Researcher: What surface of the target does this antibody Fv cover?

Modeller: It covers a mostly helical patch and an adjoining loop on an ABM domain-containing protein from Microbulbifer. All structures and binding outcomes here are computed predictions, not measurements.

Researcher: These are the starting sequences, numbered sequentially along each chain rather than by an antibody scheme.

Target: MIYVLIEREIAPDMQSNYEQAARKLLNHAYRTVGFIEGQTYTAKENPLRRFTLSKWQSDLHWEHWYTSEERRGQMALLKPMLKEDERITILEAASE

Binder: VH: EVQLVESGGGLVQPGKSLKLSCEASGFTFSYQWMHWVRQAPGRGLESVAYINHDGSKIKYADAVKGRFTVSRDNAKNLLFLQMNILKSEDTAMYYCAREPYLVMYWGQGTMVTVSS VL: DIQMTQSPSSLPASLGDRVTINCQASQDTFGELNWYQQKPGKAPKLLIYYADNLEDGVPSRFSGSGSGRDSSFTISSLESEDIGSYYCQQLDQFSITFGPGTKLEIK

Modelled complex:
């Protein structure tokens, strides 16, 4: 099992459009084999900073989704709404 | 070609059981969420149940909870609906539907009539 | 759960008319709303997905729009083959709800 943290910052005046597109993207991930769950967060200090934490059965399941035409198509809609490219961090349980 | 073929409908008495089947072809069945949707004569569409890829996520309408069981056999490309303790209000056309990414594509349905 | 309404419930119209059917949700749908056509005795058929995307093979006279709780479905010029019932549908990772339907009849 792995977790994937995605960080995004919304471009000015794009919040409503971003929220619609980002929700569609997460909903598509929910229907992907290997997806377990996900939650989206907003930074309290900057409502344009958004975080998605998702749980996947394996690295391979995440990589198949990440490189899929389905994700690529949804990201083409989302990407113009971002101030800069999204940041993705792959996480696993810590020994502590 | 993509096909969904429902079967197992018919006339049944109240309190009895019936098992519906849906045979899928022309797409990767194990990759798609599957649904049962019903329509009483002259009425609208009502979601009955859905099941994800491996059966780890299942949901039922309140009206059928505890009486109906959805299942799937990915090796045989089959979706099932076991309907127990049938009531007259369960009389409807039952549709199998596949759901790639939050849209639905439908079979032609099988009619279930629950009558004394 | 999300509640869905549709208006009108029945819509008589003439060939060539512009037809609009409205759908309203009890909560924001975030564009996760589809439109289906059901001809008499047939299964529902997808026409519009994600509020405003036309399904492949569906004639361009059909369109959808909407934001928030409100969505609409339009036929730009009604044809005789458009007889049937039309349903809006909300579908997301947590819920699925159909509108009550609109029966479209041609004079």
């Amino acid at each position: 099992m792995i977790y994937v943290l995605i960080e995004r910052e919304i471009a000015p005046d794009m919040q409503s459009n971003y929220e619609q597109a980002a929700r569609k993207l997460l909903n598509h991930a929910y229907r992907t084999v290997g997806f377990i769950e996900g939650q989206t967060y907003t930074a309290k200090e900057n409502p344009l900073r958004r975080f998605t934490l998702s749980k996947w059965q394996s690295d391979l399941h995440w990589e198949h989704w990440y490189t899929s035409e389905e994700r690529r198509g949804q990201m083409a809609l989302l990407k113009p709404m971002l101030k800069e490219d999204e940041r993705i961090t792959i996480l696993e349980a810590a020994s502590e | 070609e993509v096909q969904l073929v429902e079967s197992g409908g018919g006339l049944v008495q109240p309190g009895k059981s019936l098992k519906l089947s849906c045979e899928a072809s022309g797409f990767t069945f194990s990759y798609q969420w599957m649904h049962w949707v019903r329509q009483a004569p002259g009425r609208g569409l009502e979601s009955v149940a859905y099941i994800n890829h491996d059966g780890s996520k299942i949901k039922y309408a309140d009206a059928v909870k505890g009486r109906f069981t959805v299942s799937r056999d990915n090796a045989k490309n089959l979706l099932f609906l076991q309907m127990n303790i049938l009531k007259s209000e369960d009389t409807a056309m039952y549709y199998c539907a596949r759901e790639p990414y939050l849209v639905m594509y439908w079979g032609q349905g099988t009619m279930v009539t629950v009558s004394s | 759960d999300i509640q869905m309404t549709q208006s009108p419930s029945s819509l008589p119209a003439s060939l060539g008319d512009r037809v609009t059917i409205n759908c309203q949700a009890s909560q924001d749908t975030f564009g996760e709303l589809n439109w289906y056509q059901q001809k008499p005795g047939k299964a529902p058929k997808l026409l519009i997905y994600y509020a405003d995307n036309l399904e492949d093979g569906v004639p361009s006279r059909f369109s959808g729009s909407g934001s928030g709780r409100d969505s609409s479905f339009t036929i730009s010029s009604l044809e005789s083959e458009d007889i049937g019932s039309y349903y809006c549908q909300q579908l997301d990772q947590f819920s699925i709800t159909f509108g009550p339907g609109t029966k479209l009849e041609i004079k």

Say we engineer heavy-chain Tyr31Glu into the binder. Gain, loss, or no real change in binding?

Modeller: A predicted gain, and the edit enters the parent sequence, the best design so far. This CDR-H1 position rests against target Val33 both before and after, so the contacts don't explain the improvement. A negative charge may suit a patch rich in arginine and lysine.

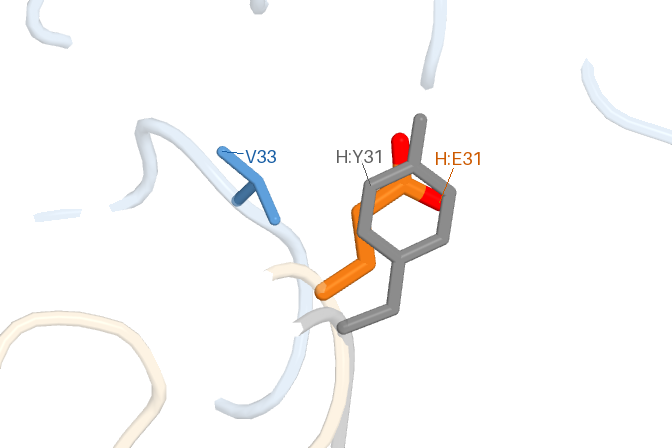
Heavy-chain Tyr31Glu beside target Val33, with the old side chain gray, the new one orange and the target blue. These views use one predicted model apiece and draw its polar contacts as dashes; the discussion ignores those that don't recur across predictions.

Researcher: What consequence do heavy-chain Tyr101Leu and light-chain Gln93Phe have for binding?

Modeller: Predicted binding becomes weaker, so neither is kept. In CDR-H3, leucine retains tyrosine's contact with target Glu70 but loses His28 and Arg31. In CDR-L3, glutamine hydrogen-bonds to target Asn27 and touches Tyr30, while phenylalanine contacts both and adds Leu26. The lost tyrosine contacts may outweigh that addition.

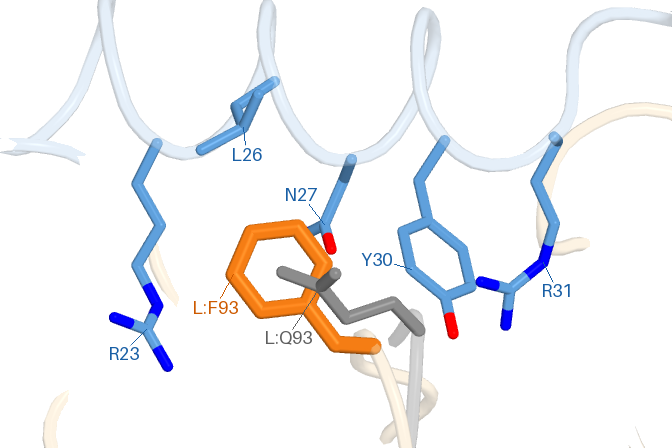
Light-chain Gln93Phe with target Leu26, Asn27 and Tyr30.

Researcher: Is complex formation favoured or disfavoured by light-chain Phe30Tyr and Leu91Met?

Modeller: Neither; predicted binding is about the same, and the parent sequence stands. Either ring in CDR-L1 lies against target Gln20 and Arg23, and methionine in CDR-L3 only grazes target Arg31, as leucine does.

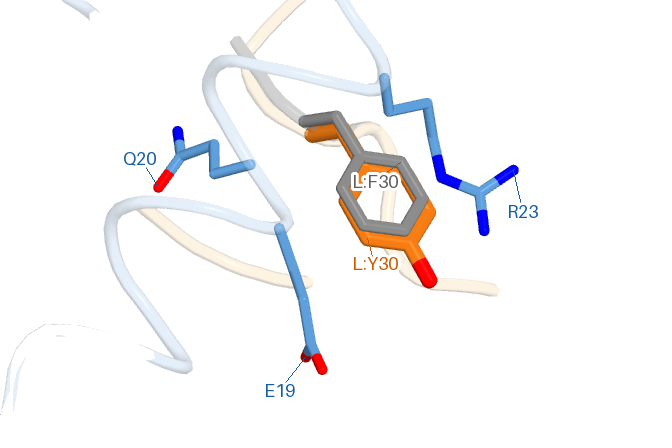
Light-chain Phe30Tyr with target Glu19, Gln20 and Arg23.

Researcher: Say we introduce heavy-chain Tyr101Glu and light-chain Gln93Asp. Gain, loss, or no real change?

Modeller: A large predicted loss, and both are dropped. Glutamate gives up the ring's packing against target His28, Arg31 and Glu70, and puts a negative charge near that same Glu70, which probably repels it. Aspartate trades glutamine's contacts with target Asn27 and Tyr30 for a salt bridge to Arg23, without rescuing the pair.

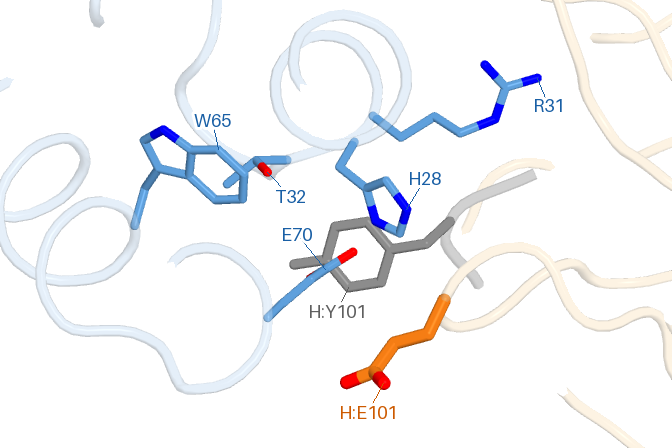
Heavy-chain Tyr101Glu with target His28, Arg31 and Glu70.

Researcher: What do heavy-chain His53Gly and light-chain Tyr50Met do to binding?

Modeller: It becomes much weaker in the prediction, so the parent sequence stays. Beforehand, the CDR-H2 histidine touches target Val33, and the CDR-L2 tyrosine touches target Lys24 and His28. The mutant cannot be placed reliably on the target, so its contacts are unknown and neither edit can be singled out.

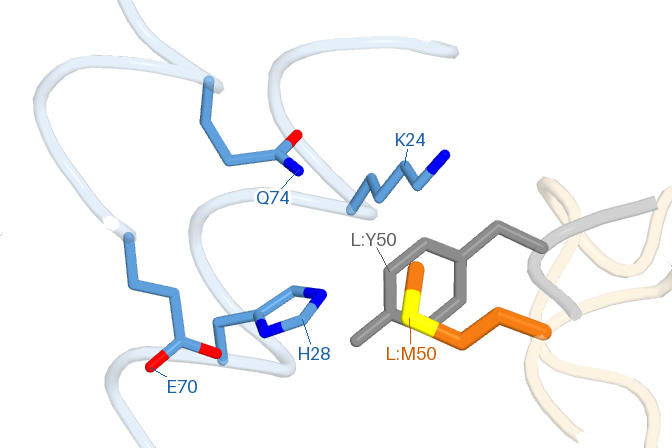
Light-chain Tyr50Met with target Lys24 and His28.

Researcher: Do light-chain Tyr50Ser and Phe94Leu favour or disfavour the complex?

Modeller: They are predicted to favour it, and both join the parent sequence. Serine gives up tyrosine's packing and only brushes target Lys24. In CDR-L3, leucine settles against target Tyr30, whereas phenylalanine has no steady contact. Nearby hydrogen bonds rearrange: heavy-chain His53 gains one to the backbone of target Arg31, and light-chain Asp92 exchanges one with target Arg31 for one with Asn27. The smaller side chains may let the loops seat better.

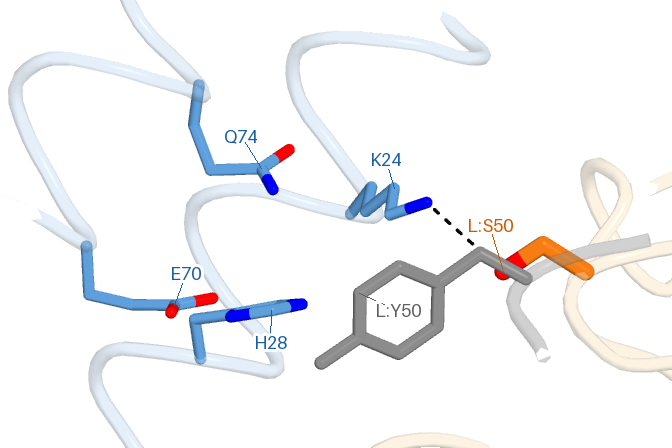
Light-chain Tyr50Ser with target Lys24 and His28.

Researcher: Say we make light-chain Glu32Leu and Gln93Leu. Gain, loss, or no real change?

Modeller: A predicted gain, and both are carried forward. In CDR-L1, glutamate touches only target Lys24, while leucine also reaches Arg23. Light-chain Leu93 keeps the backbone hydrogen bonds to target Asn27 and Arg31, and extends its packing from Tyr30 to Arg23, Leu26 and Asn27. Arginine and lysine have long hydrocarbon stems, which may be why leucines suit this charged helix.

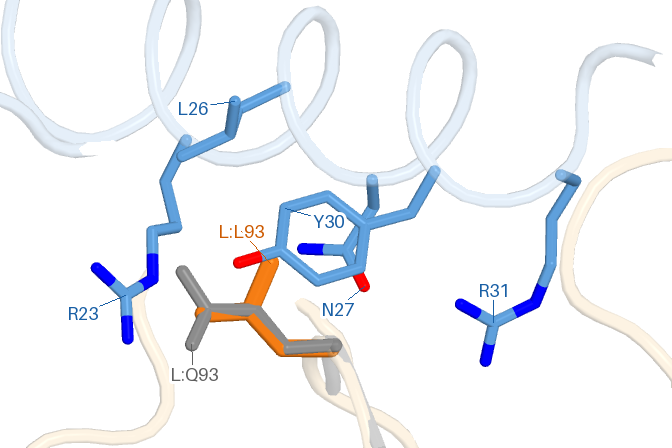
Light-chain Gln93Leu with target Arg23, Leu26, Asn27 and Tyr30.

Researcher: What consequence does light-chain Leu32Trp have?

Modeller: Modelled binding becomes much weaker, so leucine stays. Tryptophan keeps the contact with target Lys24 but loses Arg23. Its broad, rigid ring probably cannot fit where leucine does.

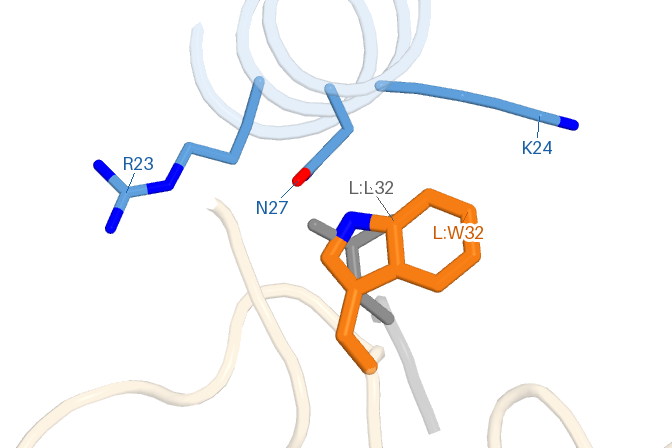
Light-chain Leu32Trp with target Arg23, Lys24 and Asn27.

Researcher: Is complex formation favoured or disfavoured by heavy-chain His53Pro?

Modeller: Disfavoured in the prediction, and the edit is dropped. Histidine hydrogen-bonds to the backbone of target Arg31 and lies along Arg31, Thr32 and Val33. Proline makes no lasting contact, probably because it lacks both the reach and a hydrogen-bonding side chain.

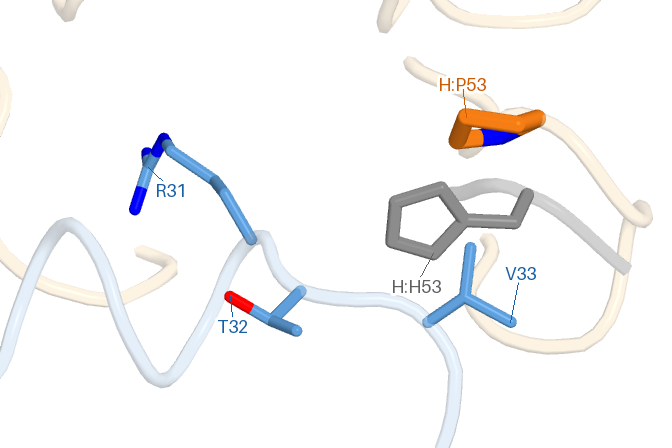
Heavy-chain His53Pro with target Arg31, Thr32 and Val33.

Researcher: Say we engineer in light-chain Asp92Trp. Gain, loss, or no real change?

Modeller: A large predicted loss, so aspartate remains. This CDR-L3 residue forms a salt bridge with target Arg23 and a hydrogen bond with Asn27. Tryptophan touches both but makes neither bond, suggesting that bulk cannot replace polar pairing here.

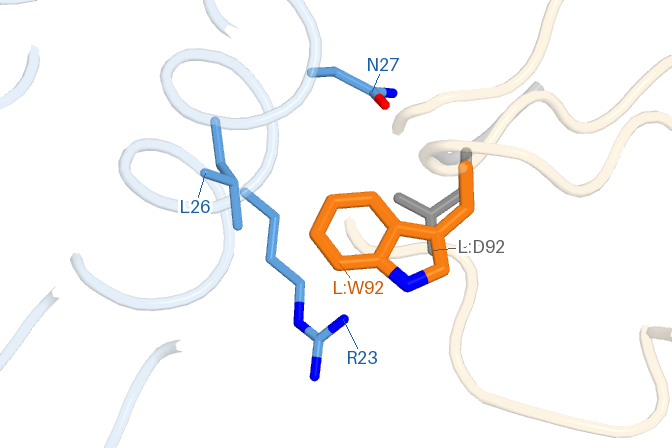
Light-chain Asp92Trp with target Arg23, Leu26 and Asn27.

Researcher: How does binding respond to heavy-chain Leu102Val with light-chain Leu32Glu?

Modeller: It is predicted to weaken, and neither is kept. The shorter valine in CDR-H3 holds target Asn27 but loses His28 and Arg31, while glutamate keeps target Lys24 and loses Arg23. Heavy-chain Tyr101 picks up target His28, Arg31 and Glu70, apparently without making up the difference.

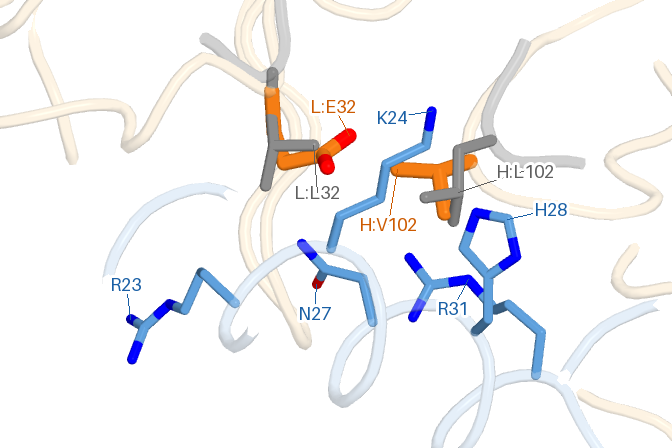
Heavy-chain Leu102Val and light-chain Leu32Glu with target Arg23, Lys24, Asn27, His28 and Arg31.

Researcher: Is the complex favoured or disfavoured by heavy-chain Leu102His and light-chain Phe30Asp?

Modeller: Strongly disfavoured, as modelled, so the parent sequence stands. There, leucine covers target Asn27, His28 and Arg31, and phenylalanine covers target Glu19, Gln20 and Arg23. Polar replacements may spoil that packing, but the mutant has no dependable modelled position to confirm it.

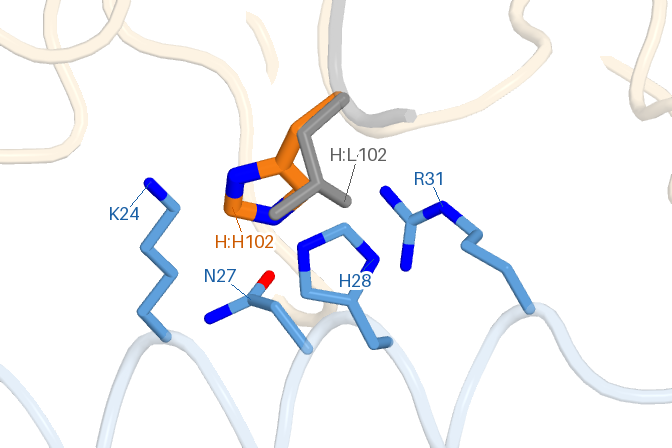
Heavy-chain Leu102His laid onto the parent sequence's pose, with target Asn27, His28 and Arg31.

Researcher: Say we combine light-chain Leu32Tyr and Leu91Gln. Gain, loss, or no real change?

Modeller: A large predicted loss, and both are discarded. Tyrosine only skims target Arg23, Lys24 and Asn27, where leucine sits against Arg23 and Lys24. Light-chain position 91 has marginal contact with target Arg31 either way. A poorly fitting ring would agree with the tryptophan mutant at light-chain position 32, though glutamine may contribute.

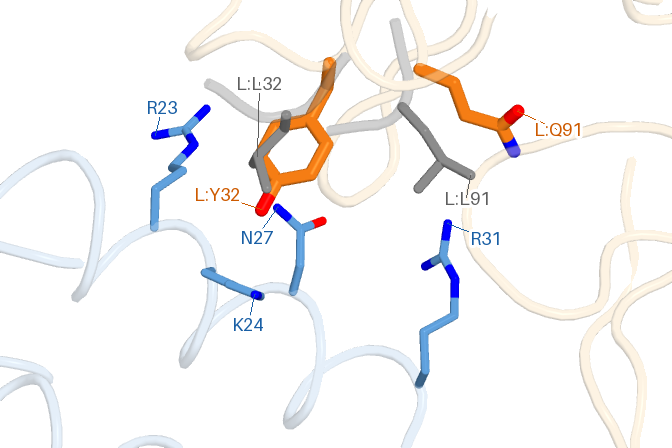
Light-chain Leu32Tyr and Leu91Gln with target Arg23, Lys24, Asn27 and Arg31.

Researcher: What consequence do light-chain Leu91Asn and Asp92Lys have?

Modeller: Predicted binding becomes much weaker, and neither is adopted. The leucine hardly meets the target, but the aspartate bonds to target Arg23 and Asn27. Lysine would plausibly repel that arginine, although no trustworthy arrangement of the complex emerges to show it.

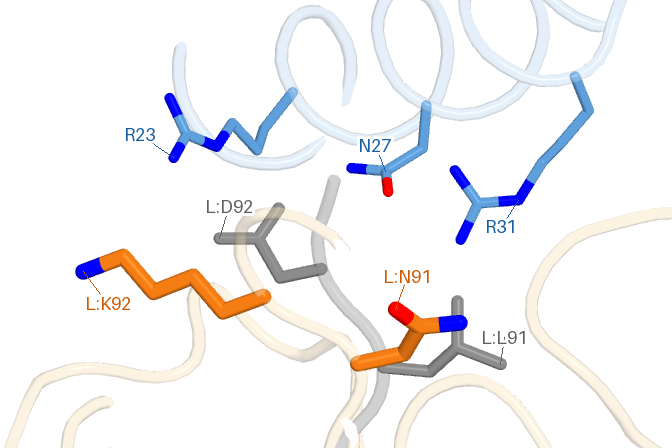
Light-chain Asp92Lys and Leu91Asn laid onto the parent sequence's pose, with target Arg23, Asn27 and Arg31.

Researcher: Do light-chain Ser50Tyr and Leu93Gln favour or disfavour complex formation?

Modeller: They are predicted to disfavour it, so neither reversion is kept. Tyrosine replaces the hydrogen bond that serine now makes to target Lys24 with packing. Glutamine retains the backbone bonds and target Tyr30, but loses leucine's packing against Arg23, Leu26 and Asn27. Either change could account for the decline.

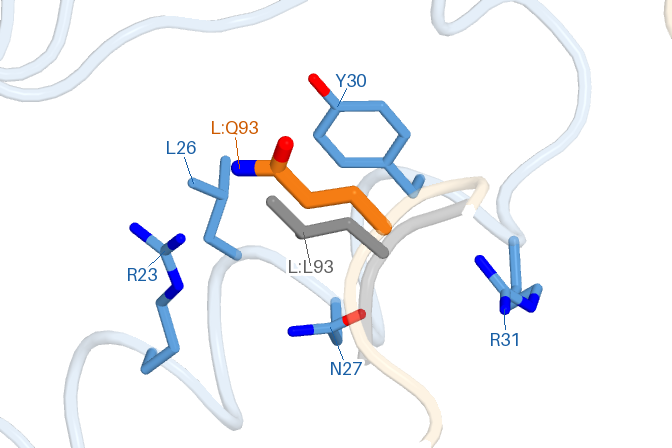
Light-chain Leu93Gln with target Arg23, Leu26, Asn27 and Tyr30.

Researcher: Say we introduce heavy-chain His53Met and Glu99Asp. Gain, loss, or no real change?

Modeller: A large predicted loss, leaving the parent sequence unchanged. Methionine loses histidine's hydrogen bond to the target backbone and only grazes target Arg31 and Val33. In CDR-H3, aspartate keeps the salt bridge to target Arg31 and adds a backbone hydrogen bond, but loses glutamate's packing. Together they may loosen the fit around that arginine.

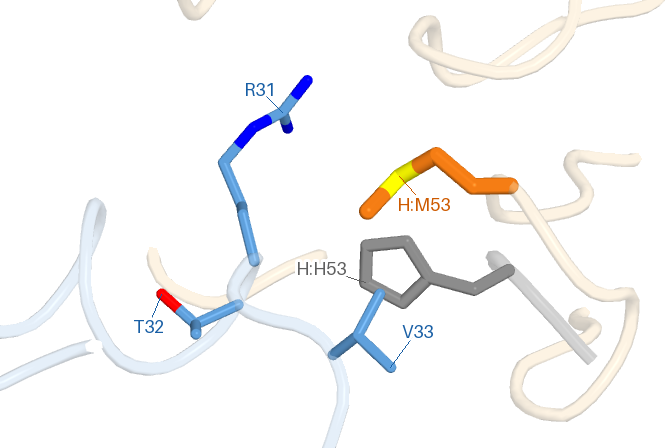
Heavy-chain His53Met with target Arg31, Thr32 and Val33.

Researcher: Which design is best overall?

Modeller: The one carrying heavy-chain Tyr31Glu and light-chain Glu32Leu, Tyr50Ser, Gln93Leu and Phe94Leu. It is predicted to bind far better than the start, with a confidently modelled interface.

Its sequence is: VH: EVQLVESGGGLVQPGKSLKLSCEASGFTFSEQWMHWVRQAPGRGLESVAYINHDGSKIKYADAVKGRFTVSRDNAKNLLFLQMNILKSEDTAMYYCAREPYLVMYWGQGTMVTVSS VL: DIQMTQSPSSLPASLGDRVTINCQASQDTFGLLNWYQQKPGKAPKLLIYSADNLEDGVPSRFSGSGSGRDSSFTISSLESEDIGSYYCQQLDLLSITFGPGTKLEIK

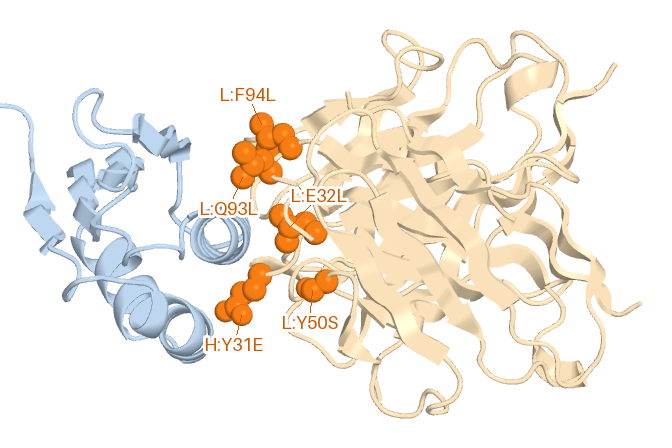
The whole final complex, with the target pale blue, the binder pale orange and side chains that differ from the start as orange spheres.

Researcher: What does this target want from a binder?

Modeller: The predictions favour acidic partners for its arginines, surrounded by close packing. Light-chain Asp92 pairs with target Arg23, and heavy-chain Glu99 with target Arg31, which heavy-chain Trp33 and Leu102 also flank. Heavy-chain His53 supplies a hydrogen bond to the target backbone and covers the adjoining loop.

Along the helix, they favour leucines at light-chain positions 32, 93 and 94, a small serine at 50 and an aromatic ring at 30, although most of that evidence comes from paired edits. Glutamate is preferred to tyrosine at heavy-chain position 31.

Single edits argue against tryptophan at light-chain position 32 or 92 and proline at heavy-chain position 53. Paired edits caution, less directly, against placing like charges near target Glu70 or Arg23, and against a shorter or polar replacement for heavy-chain Leu102.